The starting design is a nanobody that sits against a largely helical face of a bacterial anti-sigma factor antagonist, using CDR2, CDR3 and a little of CDR1 and the framework. Every structure and binding outcome here comes from prediction, not from measurement.

Target: MKTTFKEEEKNFVMYFEGRLDTAASAEVEKSMAPLYECSGHDIILDCTALEYISSSGLRLFLGLLKAAKPKGSHVYLRNMNEDLRQVFAMTGFINLFEFI

Starting design: EVQLLESGGGEVQPGGSLRLSCAASGFTISGYTMSWYRQAPGKQREWVSTITGDGFEAYAESVKGRFTISRDNAKNTLYLQMSSLRAEDTAVYYCAAYNIARALALYRPGGPYTYWGQGTLVTVKP

The two are predicted to dock like this:
């Protein structure tokens, strides 16, 4: 599981590559720390190369969403594949996030 | 046996208020993600609101500021407080609870992932 953080003009962007399983979650949580300084930016979680997400991974995305909301920052899930979108639908999380 | 039972629907004038209840049995709602959906005659079922197990709330744009989702774990009951009701809010309202453990087992064969209630009708009179 690999993450890459980039600051773009109006967005913080994090790229997720591989499997965000329970074993990877602690390391990924640490790498997400820059996203929590999101006031004045929106957040894009790029899922183009994301292959799998566990319940622990879903909670990381929800935790970010909870922190971003009071700061006025929107969180977008970009390029999530259909299998993973179905996981979001079946867990009740699909309507919590904006998919682009 | 898992059951969700909605109640509190009825007829109301425009601008009025109703509180819907969804009593759960066969499982403890604490820690579950739960949602309200609605279906107007001739339309597809649409999402209204979600509350996560740890209390994060989200709302469809059409109801934001007018509807409030909440839960009472001691009563094992989900609520939807509806105010400033409009004719377009007329629908059958359903509650849903998500079995996350079974949903994530989708990578392996499993049964139903979402529990649904039977619905309660809300009619906003012209």
């Amino acid at each position: 599981m690999k993450t890459t953080f980039k600051e773009e003009e109006k967005n913080f962007v994090m790229y997720f590559e591989g499997r965000l399983d329970t074993a990877a979650s602690a390391e990924v949580e640490k790498s997400m720390a820059p996203l929590y300084e999101c006031s004045g930016h929106d957040i894009i979680l790029d899922c183009t190369a994301l292959e799998y997400i566990s319940s622990s991974g879903l909670r990381l995305f929800l935790g970010l969403l909870k922190a971003a909301k009071p700061k006025g920052s929107h969180v977008y899930l970009r390029n999530m594949n259909e299998d993973l979108r179905q996981v979001f639908a079946m867990t009740g999380f699909i309507n919590l996030f904006e998919f682009i | 046996e898992v059951q969700l039972l909605e109640s509190g629907g009825g007829e109301v004038q425009p601008g009025g208020s109703l509180r819907l209840s969804c009593a759960a049995s066969g499982f403890t709602i604490s820690g579950y993600t739960m949602s309200w959906y609605r279906q107007a005659p001739g339309k597809q079922r649409e999402w209204v609101s979600t509350i996560t197990g740890d209390g994060f709330e989200a709302y469809a744009e059409s109801v934001k500021g007018r509807f409030t989702i909440s839960r009472d774990n001691a009563k094992n009951t989900l609520y939807l407080q509806m105010s400033s009701l409009r004719a377009e809010d007329t629908a059958v309202y359903y509650c849903a609870a998500y079995n996350i453990a079974r949903a994530l087992a989708l990578y392996r064969p499993g049964g139903p992932y979402t529990y649904w209630g039977q619905g309660t009708l809300v009619t906003v009179k012209p």

Numbering is sequential along each chain, with no antibody scheme. In the binder's CDR2, Thr50 rests on target Leu96, Thr52 on Leu62, and Phe56 on Leu62, Leu65, Lys66 and Lys69. Binder Asp54 forms a salt bridge with target Lys66, and Glu57 a backbone hydrogen bond with Lys69. In CDR3, Tyr98, Ile100, Ala103, Leu104 and Tyr113 gather around target Met90 and Thr91, while framework Tyr37 and Trp47 meet target Asn95.

## Variant 1

Q: What does T50M/F56V, in CDR2, do to the starting design?

A: The predicted effect is strongly negative, and the start is kept. With no reliable pose, the new contacts are unknown. Methionine may crowd target Leu96, or valine may cover the Leu62 to Lys69 stretch less well than a ring.

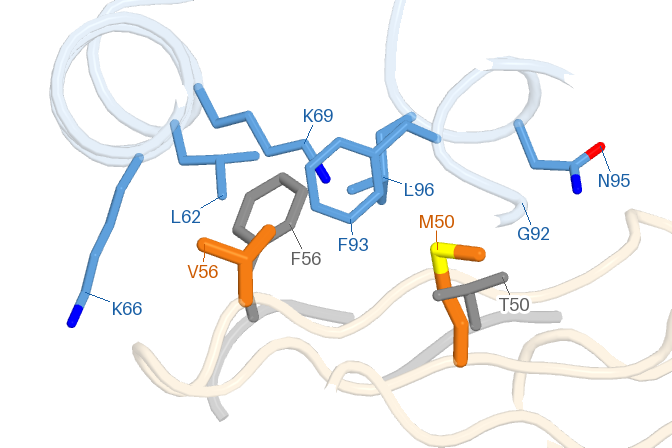
T50M/F56V near target Leu62, Lys66, Lys69 and Leu96, with old side chains gray, new ones orange and target residues blue. Throughout, dashed lines are the polar contacts of just the one model drawn; the text goes by what most predictions agree on, which may be fewer bonds.

## Variant 2

Q: How does Y113I, in CDR3, compare with the start?

A: It ranks far lower and is dropped. Binder Tyr113 lies against target Met90, and the variant cannot be placed with confidence. Aromatic rings pair well with methionine, so a smaller, branched side chain is probably a poor substitute.

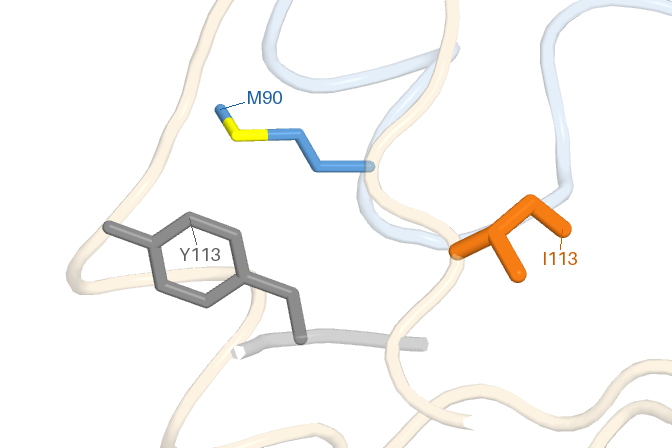
Y113I laid onto the earlier design's pose, beside target Met90.

## Variant 3

Q: What follows from A101D/L104I, both in CDR3?

A: The variant is predicted to bind better and becomes the best design so far. Binder Ala101 has no stable partner, whereas Asp101 hydrogen-bonds to target Ser55 and forms a salt bridge with Arg59. Binder Ile104 keeps leucine's contacts with target Ser55 and Thr91 and adds Ser54, Leu58 and Val87. Charge pairing, broader packing or both could account for the gain.

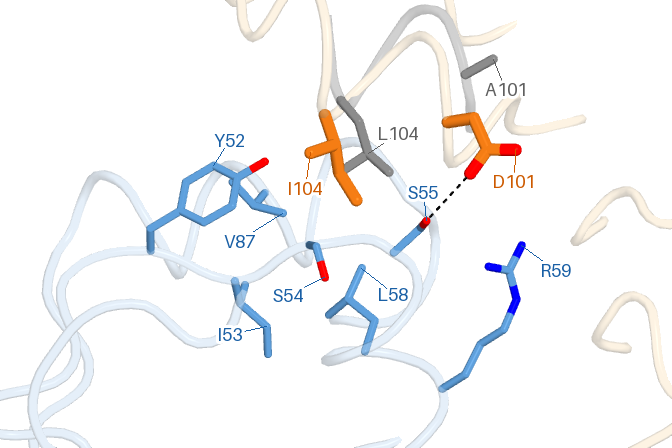
A101D/L104I among target Ser54, Ser55, Leu58, Arg59 and Val87.

## Variant 4

Q: Where does the design rank once G53Y is added in CDR2?

A: It ranks higher, and the mutation is carried forward. Glycine makes no lasting contact, but binder Tyr53 lies against target Arg59, Leu62 and Phe93 and hydrogen-bonds to Arg59. A ring with a polar tip appears well suited to this border between hydrophobic and charged surface.

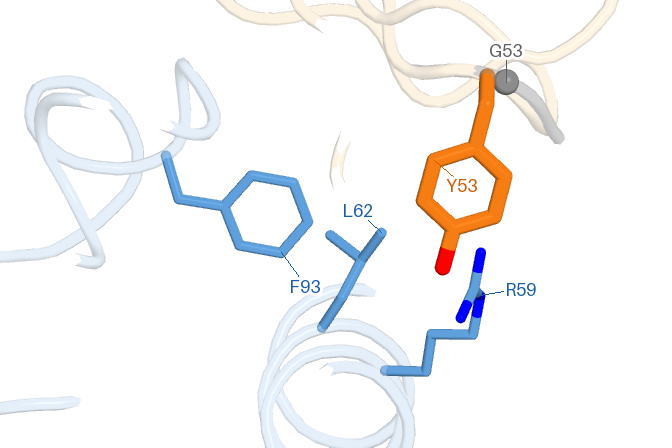
G53Y with target Arg59, Leu62 and Phe93.

## Variant 5

Q: What is the effect of Y53V/Y98G/A103G, spanning CDR2 and CDR3?

A: The variant ranks far worse and is set aside. It has no dependable pose, but each mutation shrinks a contacting side chain: binder Tyr53 by target Arg59, Tyr98 by Thr91 and Gly92, and Ala103 by Met90. Lost packing is a likely cause, and the glycines may also loosen CDR3.

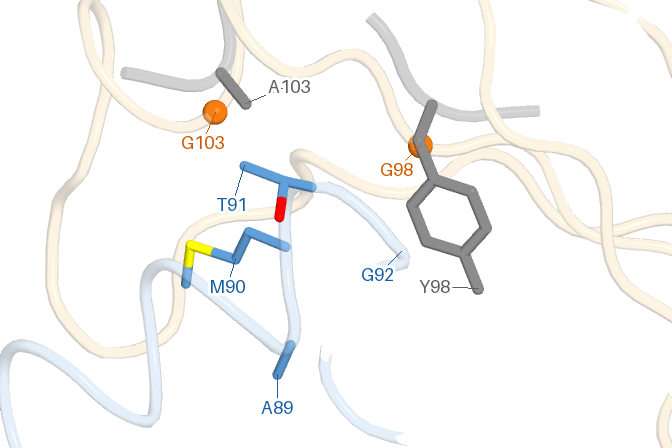
Y98G and A103G near target Met90, Thr91 and Gly92.

## Variant 6

Q: Does D54E, in CDR2, change the modelled interaction?

A: It gets weaker, so aspartate stays. Both acids form a salt bridge with target Lys66, and the contacts do not explain the difference. The longer glutamate may simply cost more to hold in place.

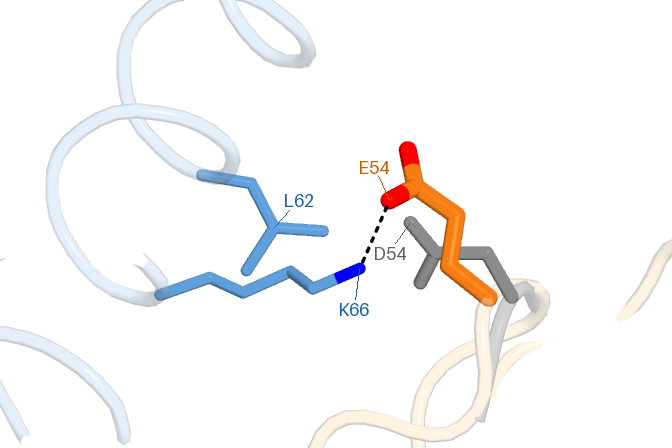
D54E beside target Leu62 and Lys66.

## Variant 7

Q: How does F56Y/Y98I/P109A, across CDR2 and CDR3, fare?

A: The predicted effect is positive, making this the best design so far. Binder Tyr56 covers the same residues as phenylalanine, Ile98 keeps target Thr91 but leaves Gly92, and position 109 has no regular contact before or after. Binder Asp54 gains a backbone hydrogen bond to target Lys66, while the hydrogen bonds from binder Tyr37 to Asn95 and Tyr53 to Arg59 disappear. These mixed changes give no clear reason for the gain, and no single mutation can be credited.

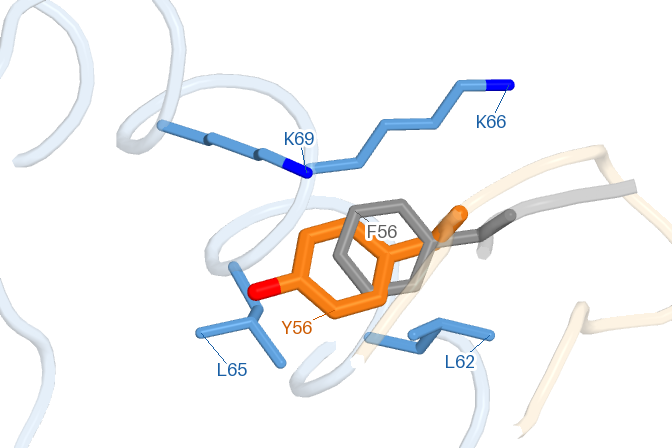
F56Y with target Leu62, Leu65, Lys66 and Lys69.

## Variant 8

Q: What happens when Y53K/G55D adds charges to CDR2?

A: The variant is predicted to bind far worse and is discarded. Binder Tyr53's packing on target Arg59 and Leu62 gives way to a lysine close to Arg59, where the like charges probably repel. Binder Gly55 only grazes target Lys66, and Asp55 finds no steady partner in compensation.

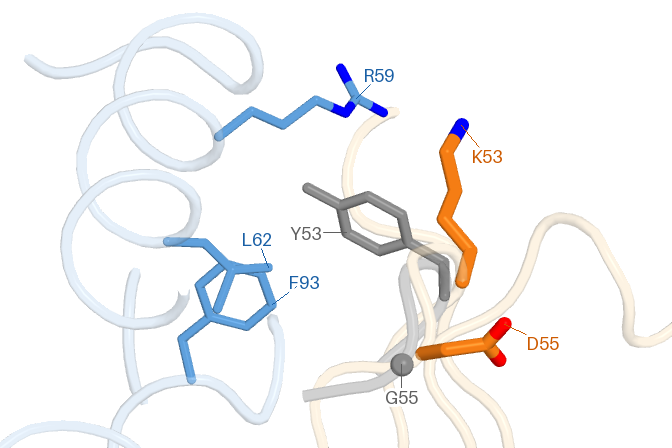
Y53K/G55D near target Arg59, Leu62 and Phe93.

## Variant 9

Q: How does A103Y, in CDR3, rank on its own?

A: Far lower, so alanine is retained. Binder Ala103 now rests on target Thr91, and tyrosine reaches Val87 and Met90 as well. However, binder Thr52 and Tyr56 lose target Leu62, and Ile100 loses Thr91. The large ring seems to act as a wedge, gaining local contacts at the expense of the wider fit.

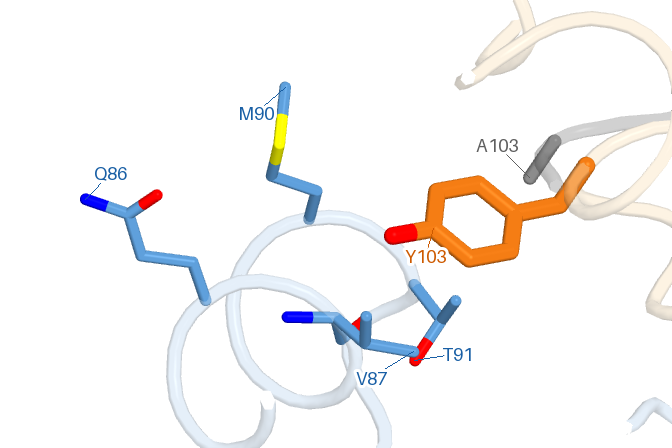
A103Y with target Gln86, Val87, Met90 and Thr91.

## Variant 10

Q: What does Y53N/D54F/A103G do to the best design so far?

A: The modelled interaction gets much weaker, and none of the mutations is kept. Binder Asn53 merely brushes target Ser55, while Phe54 gives up the hydrogen bond to Lys66 and takes over Tyr53's contacts with Arg59 and Leu62. Binder Gly103 loses target Thr91, and the pose shifts. A ring at position 54 apparently cannot replace the one at 53 in this combination.

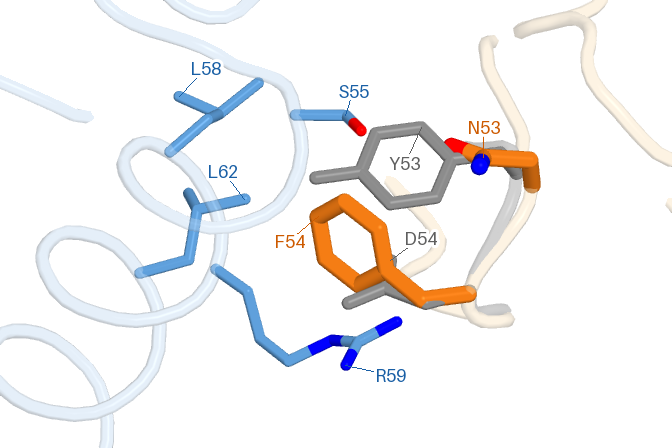
Y53N and D54F near target Ser55, Arg59 and Leu62, with the old binder laid onto the new pose.

## Variant 11

Q: What is expected of Y56V/D101Q, one mutation each in CDR2 and CDR3?

A: The predicted effect is negative, and the pair is dropped. Binder Val56 touches the same residues as tyrosine, though neighbouring Glu57 loses its hydrogen bond to target Lys69. Neutral Gln101 only skims target Ser55 and Arg59, without aspartate's hydrogen bond and salt bridge. These polar losses are a plausible cause, but the mutations cannot be separated.

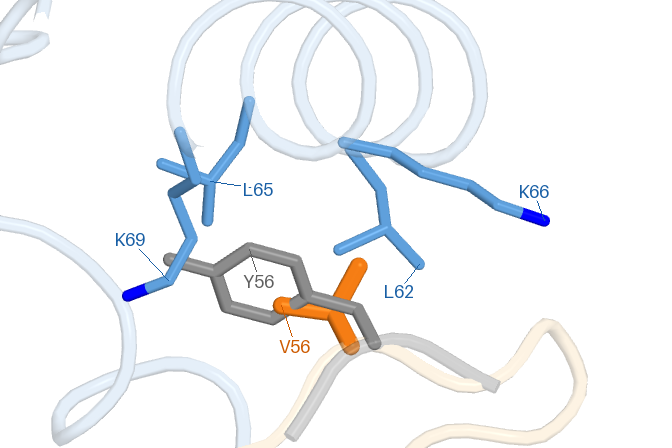
Y56V against target Leu62, Leu65, Lys66 and Lys69.

## Variant 12

Q: How does the design respond to D54Q/E57Y in CDR2?

A: It ranks worse, so both acids stay. The backbone hydrogen bonds to target Lys66 and Lys69 persist, and binder Tyr57 adds packing on Lys69. Yet binder Thr52, Tyr53 and Tyr56 all lose target Leu62. That loss may be responsible, as may the removal of negative charge near the lysines.

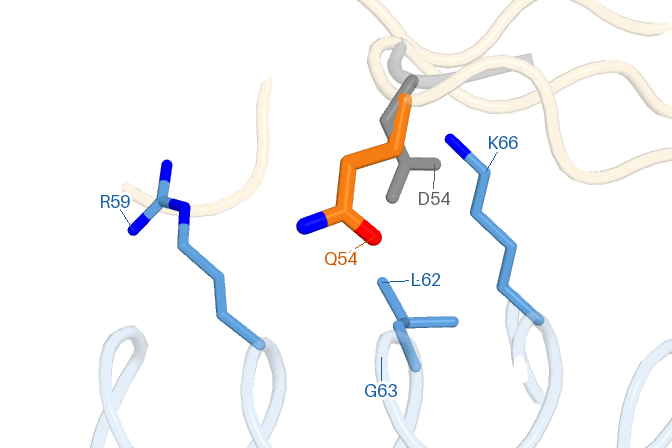
D54Q near target Arg59, Leu62 and Lys66.

## Variant 13

Q: What does E57W do alone?

A: The ranking is about the same, and Glu57 is kept. Tryptophan preserves the backbone hydrogen bond to target Lys69 and also leans on that residue. The extra contact brings no evident benefit, suggesting that this binder side chain matters little.

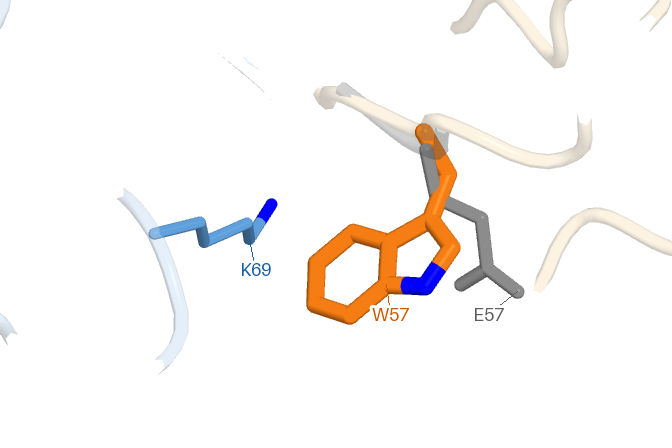
E57W beside target Lys69.

## Variant 14

Q: Where does G55D/A103L, in CDR2 and CDR3, stand?

A: It is predicted to bind worse and is not adopted. Binder Asp55 again has no stable contact. Leu103 adds target Met90 to alanine's contact with Thr91, but binder Tyr56 loses Leu62, Ile100 loses Thr91 and Ile104 loses Met90. The resemblance to A103Y suggests crowding, although G55D may contribute.

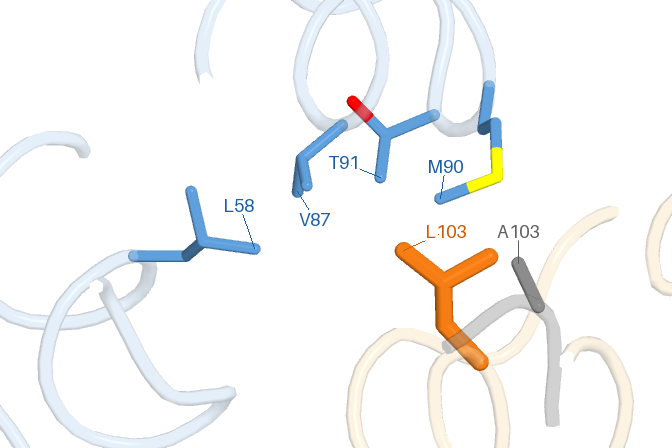
A103L with target Leu58, Val87, Met90 and Thr91.

## Variant 15

Q: What comes of T50S/D54S/E57A, all in CDR2?

A: The variant ranks far worse and is left behind. The pose shifts, with binder Ser50 trading target Leu96 for Phe93 and a hydrogen bond to the Thr91 backbone. Binder Ser54 and Ala57 lose the hydrogen bonds to the target lysines, and Tyr53 comes off Arg59 and Leu62. Together, the shorter, uncharged side chains seem unable to hold CDR2 in place.

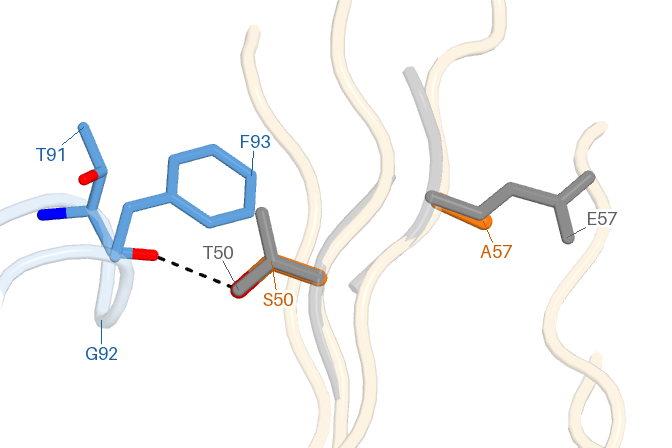
T50S and E57A with target Thr91, Gly92 and Phe93, the old binder laid onto the new pose.

## Variant 16

Q: What is the predicted effect of E57D/Y107N, in CDR2 and CDR3?

A: It is roughly neutral, so the best design so far stands. Binder Asp57 keeps the backbone hydrogen bond to target Lys69 and adds a salt bridge, while Asn107 touches target Met90 as tyrosine does. Both positions may be tolerant, or a gain and a loss may cancel.

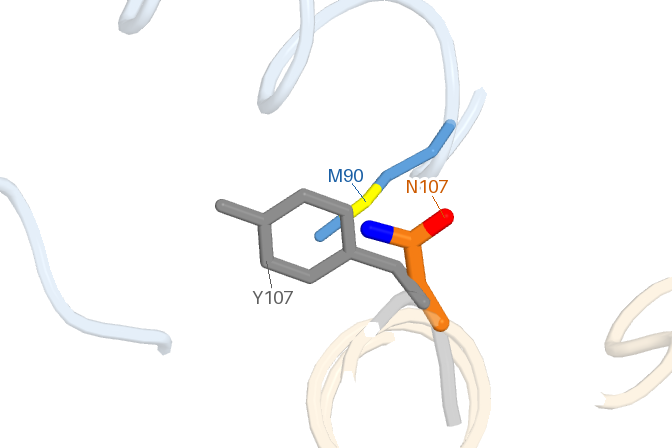
Y107N beside target Met90.

## The best design and what the predictions favor

Variant 7 is the overall best. It carries G53Y/F56Y/Y98I/A101D/L104I/P109A, ranks far higher than the start and has a confidently predicted interface.

Final design: EVQLLESGGGEVQPGGSLRLSCAASGFTISGYTMSWYRQAPGKQREWVSTITYDGYEAYAESVKGRFTISRDNAKNTLYLQMSSLRAEDTAVYYCAAINIDRAIALYRAGGPYTYWGQGTLVTVKP

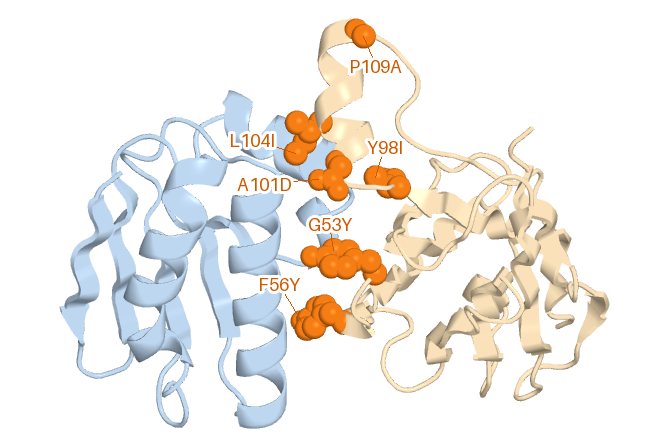
The whole final complex, with the target pale blue, the binder pale orange and side chains that differ from the start as orange spheres.

The predictions favor a binder that covers the target's hydrophobic surface around Leu62 and Met90 and places acids by the nearby positive charges. In CDR2, that means tyrosine at 53 against target Arg59 and Leu62, and aspartate in preference to glutamate at 54, beside Lys66. Combined mutations also suggest keeping threonine at 50 and an aromatic ring at 56. Position 57 accepts varied side chains, with its backbone hydrogen bond to target Lys69 intact in the tolerated variants.

In CDR3, the predictions favor a small alanine at 103 and tyrosine at 113 against target Met90. Asp101 and Ile104 are favored as a pair, the acid meeting target Ser55 and Arg59 and the branched hydrophobe packing on Ser55, Met90 and Thr91. The changes to avoid are bulk at binder position 103, probably positive charge near target Arg59, and shrinking several contacting side chains at once. Added contacts are not predicted to pay when CDR2 loses its hold on target Leu62.